# Nanobody mutations against an Mth938-like protein

The starting design is a 126-residue nanobody that sits with all three of its binding loops, the CDRs, against strands and loops of an Mth938-like domain-containing protein from Archaeoglobales. The structures and the effects of each mutation are computed, not measured.

Target sequence: MRVESYSFGRIKINGKVYTNDVVVSQDRVINSSWWRKEGHNVHLEDIHEILNAKPEVVVFGTGSSGLMKVSKAVIDELKQRGIEVIQQPTSQAVQTFNRLVEEGKKVVLAAHLTC

Starting binder: EVQLVESGGGLVQPGGSLRLSCAASGRSFSDDPLAWYRQAPGKGRELVAGINVNDNPLYADSVKGRFTISRDNAKNTLYLQMNSLRPEDTAVYYCVAFGYDEDGDKIVDHGALQYWGQGTLVTVSS

Predicted starting complex, target first:
Amino acid sequence: MRVESYSFGRIKINGKVYTNDVVVSQDRVINSSWWRKEGHNVHLEDIHEILNAKPEVVVFGTGSSGLMKVSKAVIDELKQRGIEVIQQPTSQAVQTFNRLVEEGKKVVLAAHLTC
Amino acid sequence: EVQLVESGGGLVQPGGSLRLSCAASGRSFSDDPLAWYRQAPGKGRELVAGINVNDNPLYADSVKGRFTISRDNAKNTLYLQMNSLRPEDTAVYYCVAFGYDEDGDKIVDHGALQYWGQGTLVTVSS
């Protein structure tokens, strides 16, 4: 999987444009419409698909303005499972994801596309 | 020529309401994500609210529950309903559309097209 472009509200992955938030692994798009009960806050109930993918690294794209926050409970759960957590504005997060995929890592990008 | 024109700003008392409109012309914005930004005197521009192409809205924490973003694709118009206004909401409000550049099939560092209105002033007097 490779992110080919990102801009406010749009992400292109392997030739396809997505307009809702996404969860994507090195191998596939896991969720093309990632929804959170609190839109700018990531809670444990929002990350089941990330946990099931059993990645080495999860990269959270926090939006173009960085407004999405990842709760401490989520960070602690991921670290307890030995998963590295990276949080970046989404334009940076997509570049980090592409680099980690090229390095052969098991990585998940959870990207907020707007705010 | 592509234009975004904001209207509906003005002077309002704290607790009051205003409805901002942004009329777009020169292209259809039905397939673009849209947003409202604001700039208070002496401060940088900040996001107020966004709406994606599927009409899913999202709000800055400072306005959540008070402001509502919406659009009418048939009228090519974006709206911001502002309720329970506070003095800290005083700012110039800008309508923004995020167009997609087809040449943006390149690597992730390719820039996106942005169309900005000229702004409409909202003053909330204490």

Numbering is sequential along each chain, with no antibody scheme. CDR1 and CDR3 gather around target Phe8 and Arg10, while CDR2 hydrogen-bonds to target Thr19 and Asn20 and extends toward target His40. Each candidate mutates the baseline, meaning the best binder so far.

Candidate 1. Does D32T make binding drop? Prediction: Yes, it drops. In the baseline, Asp32 of CDR1 forms a salt bridge with target Arg10. The candidate cannot be placed reliably on the target, plausibly because neutral threonine offers that arginine no opposite charge.

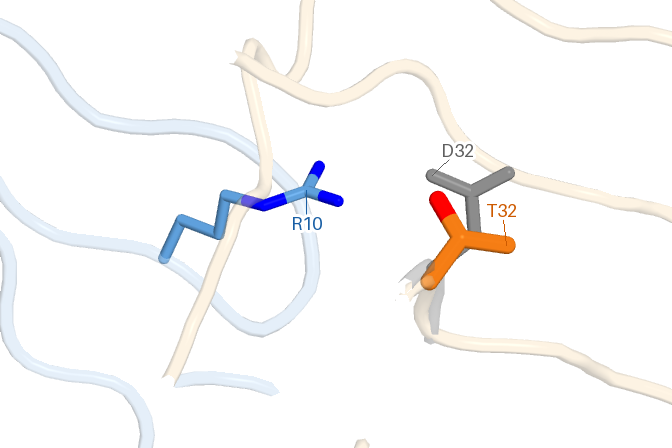
D32T overlaid on the baseline pose beside target Arg10, with the old side chain gray, the new one orange and the target blue. Only one of the repeated predictions is pictured each time, with dashes for its possible hydrogen bonds; only those that persist from model to model count as bonds in the text.

Candidate 2. How does F98L change binding? Prediction: It erodes binding severely. Phe98 of CDR3 rests against target Phe8 and makes a backbone hydrogen bond to target Arg10. With leucine, no dependable arrangement emerges. Leucine is still hydrophobic, so the missing feature may be the flat aromatic ring.

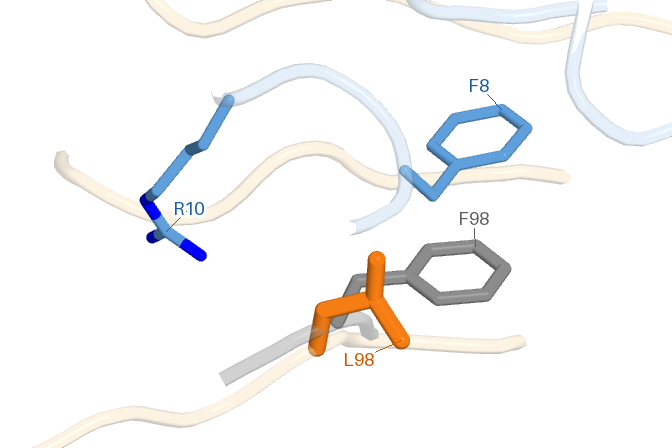
F98L overlaid on the baseline pose, with target Phe8 and Arg10.

Candidate 3. How does N54T fare against the baseline? Prediction: It fares worse. Asn54 of CDR2 hydrogen-bonds to target Thr19 and Asn20, whereas the candidate's placement is uncertain. Threonine is also polar, but its short, branched side chain probably cannot bridge both partners as an amide can.

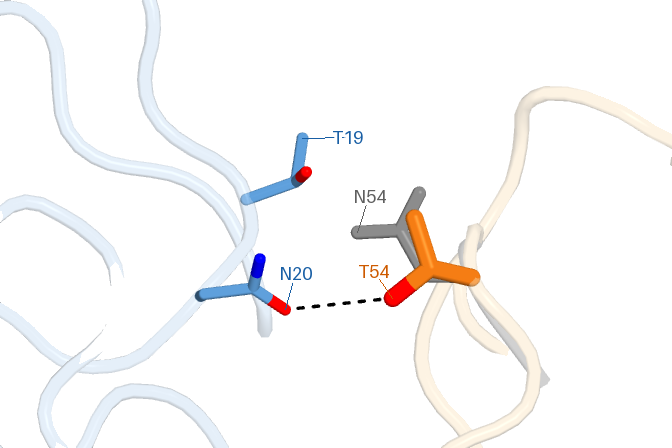
N54T with target Thr19 and Asn20.

Candidate 4. After F98V, does binding go down? Prediction: Yes, a long way. Valine removes the CDR3 ring that meets target Phe8, and the binder finds no convincing fit. Two aliphatic replacements now suggest that hydrophobicity alone is insufficient here.

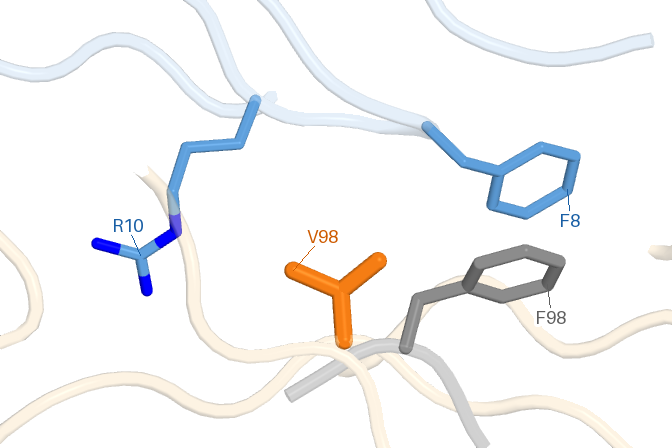
F98V with target Phe8 and Arg10.

Candidate 5. Does binding drop with D32Q? Prediction: Yes, it drops sharply. Glutamine can form hydrogen bonds but cannot reproduce the CDR1 salt bridge to target Arg10, and the complex is poorly defined. As with threonine, lost charge is a likely contributor.

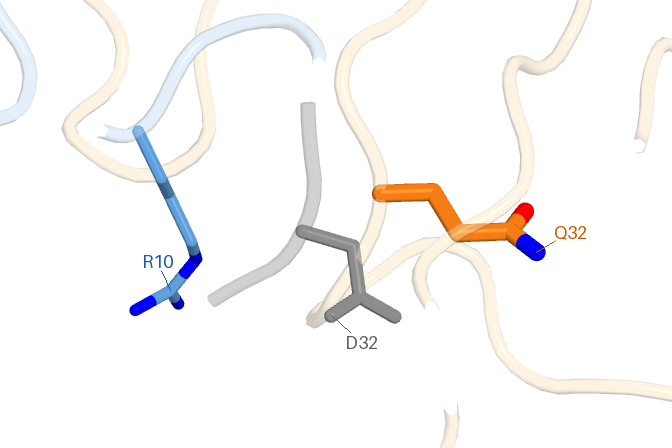
D32Q with target Arg10.

Candidate 6. What does F98Y+Y100W do to binding? Prediction: It boosts binding. In CDR3, Tyr98 keeps the contact with target Phe8 and the backbone bond to Arg10. Binder Tyr100 lies against target Arg10 alone, whereas Trp100 spreads across target Ser5, Tyr6, Ser7, Arg10, Lys12 and Val17. Binder Lys106 also gains a backbone hydrogen bond to target Ser5. The broad indole may suit this strand surface and its long side chains, though neither mutation is tested alone. Both enter the baseline.

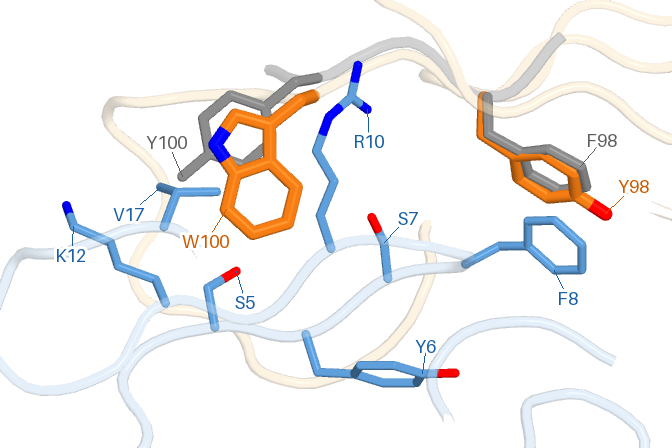
F98Y+Y100W with target Ser5, Tyr6, Ser7, Phe8, Arg10, Lys12 and Val17.

Candidate 7. How does N52Q compare with the baseline? Prediction: It fares worse. Asn52 of CDR2 hydrogen-bonds to the target's Thr19 backbone and Asn20, while Gln52 bonds to target Asp21 instead. The binder loses the links from its Asn54, Asp61 and Lys106 to target Thr19, Lys69 and Ser5, respectively, and its Arg27 nears the like-charged target Arg10. New packing of binder Asn54 against target Asn20 and a backbone bond from binder Gly99 to target Arg10 apparently do not compensate. One extra methylene seems enough to shift the interface.

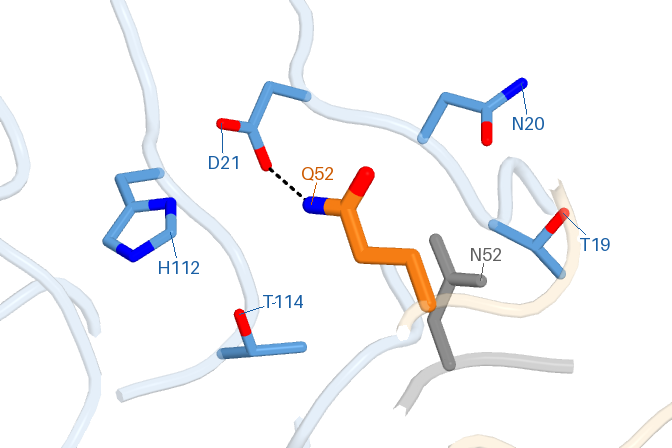
N52Q with target Thr19, Asn20, Asp21, His112 and Thr114.

Candidate 8. After Y59H, does binding go down? Prediction: No, it goes up instead. Tyrosine and histidine at this CDR2 position make the same backbone hydrogen bond to target His40, so the contacts do not explain the gain. His59 joins the baseline.

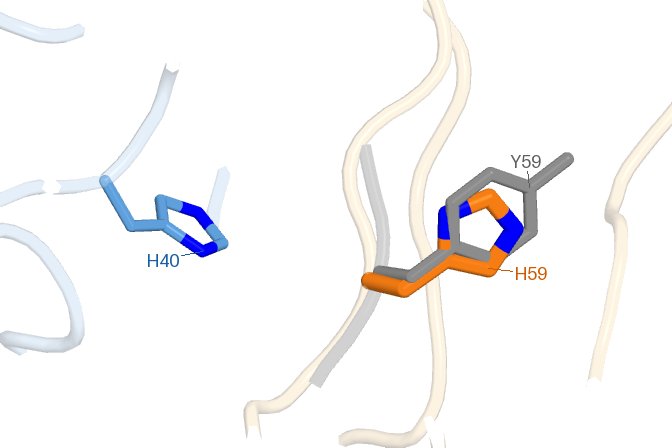
Y59H with target His40.

Candidate 9. Does N54Y lower binding? Prediction: Yes, steeply. The CDR2 amide that bonds to target Thr19 and Asn20 gives way to a bulky ring, and no trustworthy placement results. Together with N54T, this suggests a need for asparagine's particular size and bonding geometry.

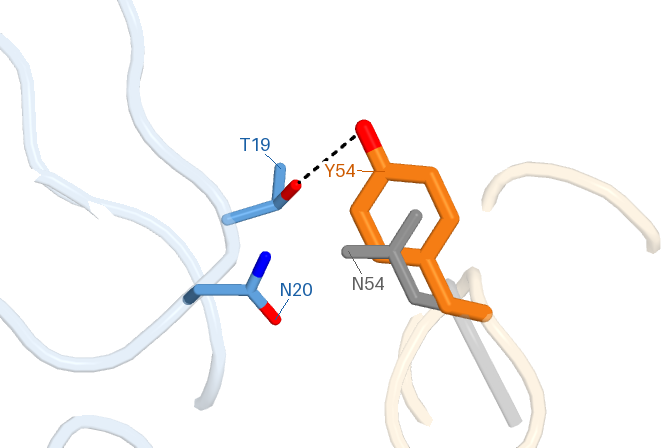
N54Y with target Thr19 and Asn20.

Candidate 10. How does W100D+D109T change binding? Prediction: It erodes binding greatly. In the baseline's CDR3, Trp100 covers the target surface around Ser7 and Arg10, while Asp109 hydrogen-bonds to target Ser64 and touches target Ser91. The candidate has no settled position. Losing the large ring, the carboxylate or both could be responsible.

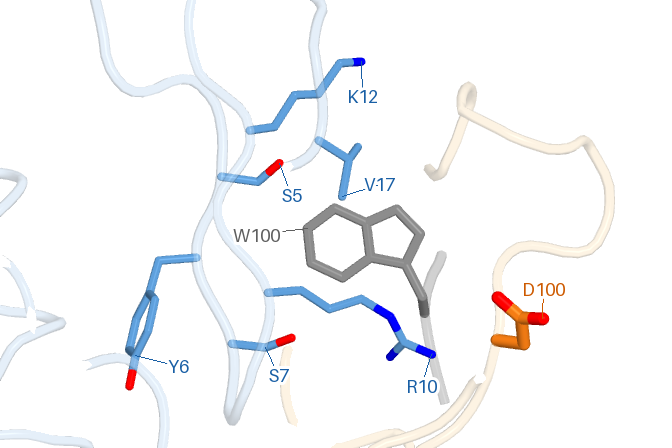
W100D overlaid on the baseline pose, with target Ser5, Tyr6, Ser7, Arg10, Lys12 and Val17.

Candidate 11. How does P33L+Y98F fare against the baseline? Prediction: It fares far worse. Pro33 of CDR1 nestles against target Phe8, Gly9 and Arg10, a patch it shares with Tyr98 of CDR3. The new contacts cannot be assigned with confidence. Since the starting design accommodates Phe98, suspicion falls on losing proline's compact, rigid ring, but the pair leaves that unproven.

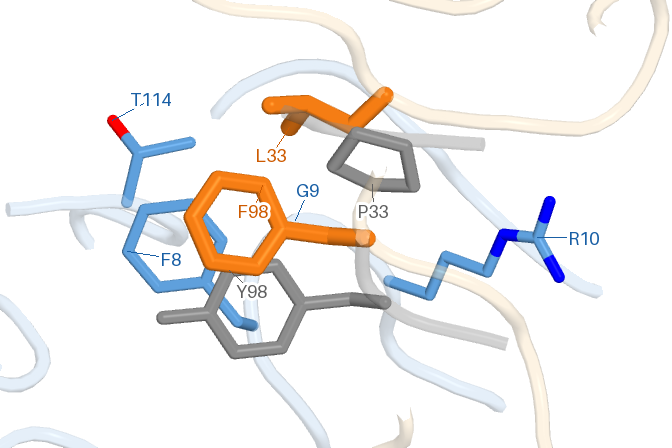
P33L+Y98F with target Phe8, Gly9, Arg10 and Thr114.

Candidate 12. With N54F+N56S, does binding go down? Prediction: Yes, by a wide margin. In this baseline's CDR2, Asn54 bonds to target Thr19 and Asn20, and Asn56 only grazes the latter. The candidate's fit is unresolved. Phenylalanine's ring cannot replace those hydrogen bonds, although either mutation could contribute to the loss.

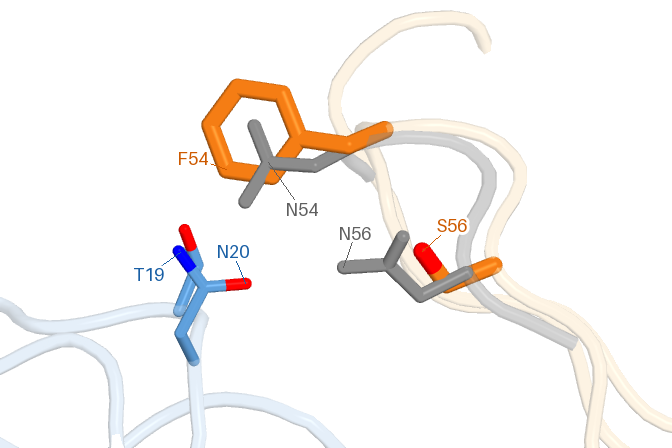
N54F+N56S with target Thr19 and Asn20.

Candidate 13. Does binding drop with L58R? Prediction: No, it climbs. Leu58 of CDR2 contacts target Gly39 and His40 in this baseline, and Arg58 keeps both while also reaching target His112 and Cys115. It comes close to the like-charged target Arg36, but the longer side chain's packing may outweigh that repulsion. Arg58 is carried forward.

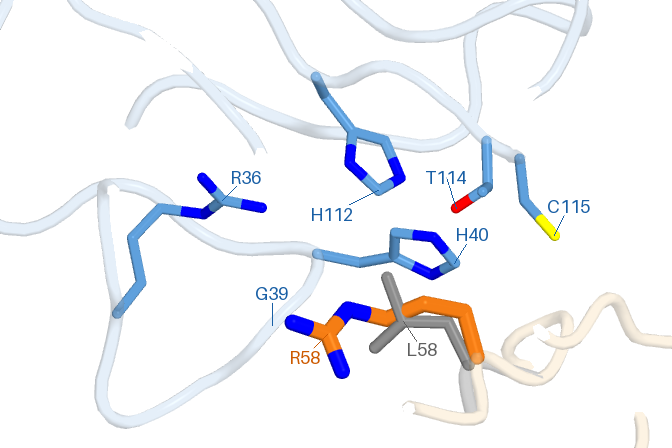
L58R with target Arg36, Gly39, His40, His112, Thr114 and Cys115.

Candidate 14. What does L34H do to binding? Prediction: It leaves binding about as it is. Either residue at this CDR1 position only brushes target Phe8, which may be why the swap matters little. Binder Trp100 picks up a contact with target Tyr6 without evident benefit, and the baseline keeps Leu34.

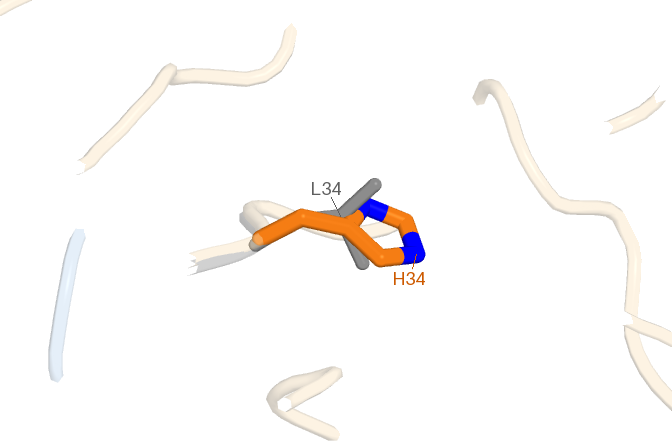
L34H, with no target residue near enough to draw.

Candidate 15. How does D32E+R58S compare with the baseline? Prediction: It fares worse. In CDR1, Glu32 keeps the negative charge, yet the salt bridge to target Arg10 dwindles to a glancing contact. In CDR2, Ser58 hydrogen-bonds to target His40 and still meets Cys115, but gives up arginine's packing against target Gly39, His40 and His112. Glutamate may be too long or serine too small; their effects are not separated.

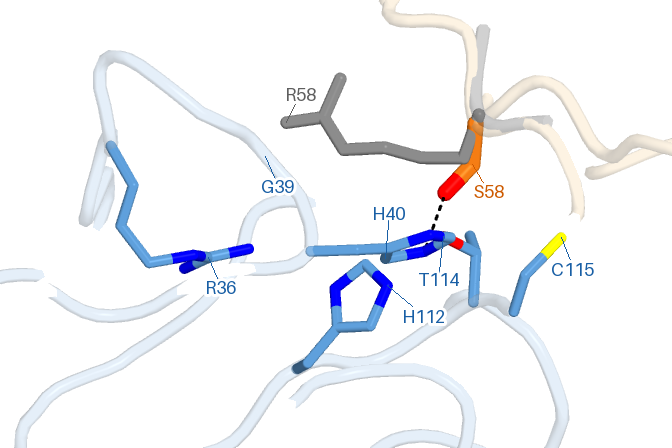
R58S with target Arg36, Gly39, His40, His112, Thr114 and Cys115.

Candidate 16. After N56S, does binding go down? Prediction: Yes, it falls heavily. In this baseline, Asn56 of CDR2 hydrogen-bonds to target Asn20, while the shorter serine makes no consistent contact. The bonds from binder Asn52 to target Asn20 and from binder Asn54 to target Thr19 also disappear, suggesting that these asparagines work as a network.

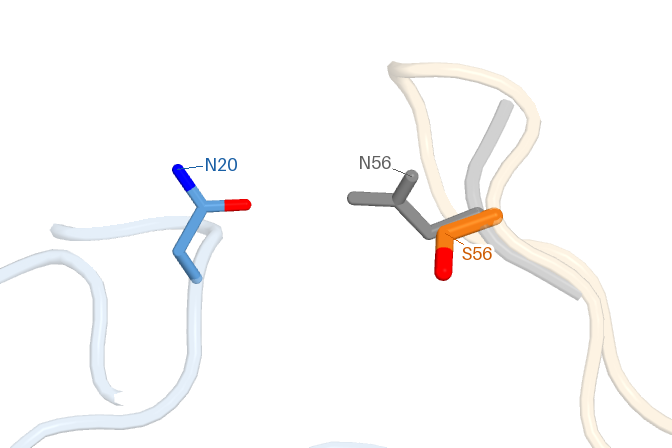
N56S with target Asn20.

The best design overall is candidate 13, which carries Y59H+L58R+F98Y+Y100W. It is predicted to bind far better than the start, with a confidently modelled interface.

Final binder: EVQLVESGGGLVQPGGSLRLSCAASGRSFSDDPLAWYRQAPGKGRELVAGINVNDNPRHADSVKGRFTISRDNAKNTLYLQMNSLRPEDTAVYYCVAYGWDEDGDKIVDHGALQYWGQGTLVTVSS

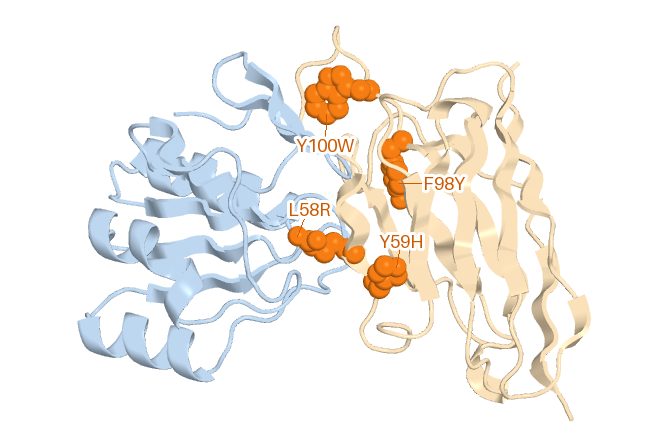
The final complex, with the target pale blue, the binder pale orange and the side chains that differ from the start as orange spheres.

What, then, does this target want from a binder? Around target Phe8 and Arg10, the predictions favor a binder with aspartate at 32 for the salt bridge and an aromatic ring at 98. Paired mutations also support a compact proline at 33 and a broad tryptophan at 100. Opposite target Thr19 and Asn20, they favor asparagines at binder positions 52, 54 and 56. Near target His40, they favor a long arginine at 58 and, for reasons the contacts leave open, histidine at 59.

The predictions argue against neutralizing binder position 32, making 98 aliphatic, or lengthening, shortening or enlarging those three asparagines. Where a side chain makes directional hydrogen bonds, even a chemically similar replacement can be costly.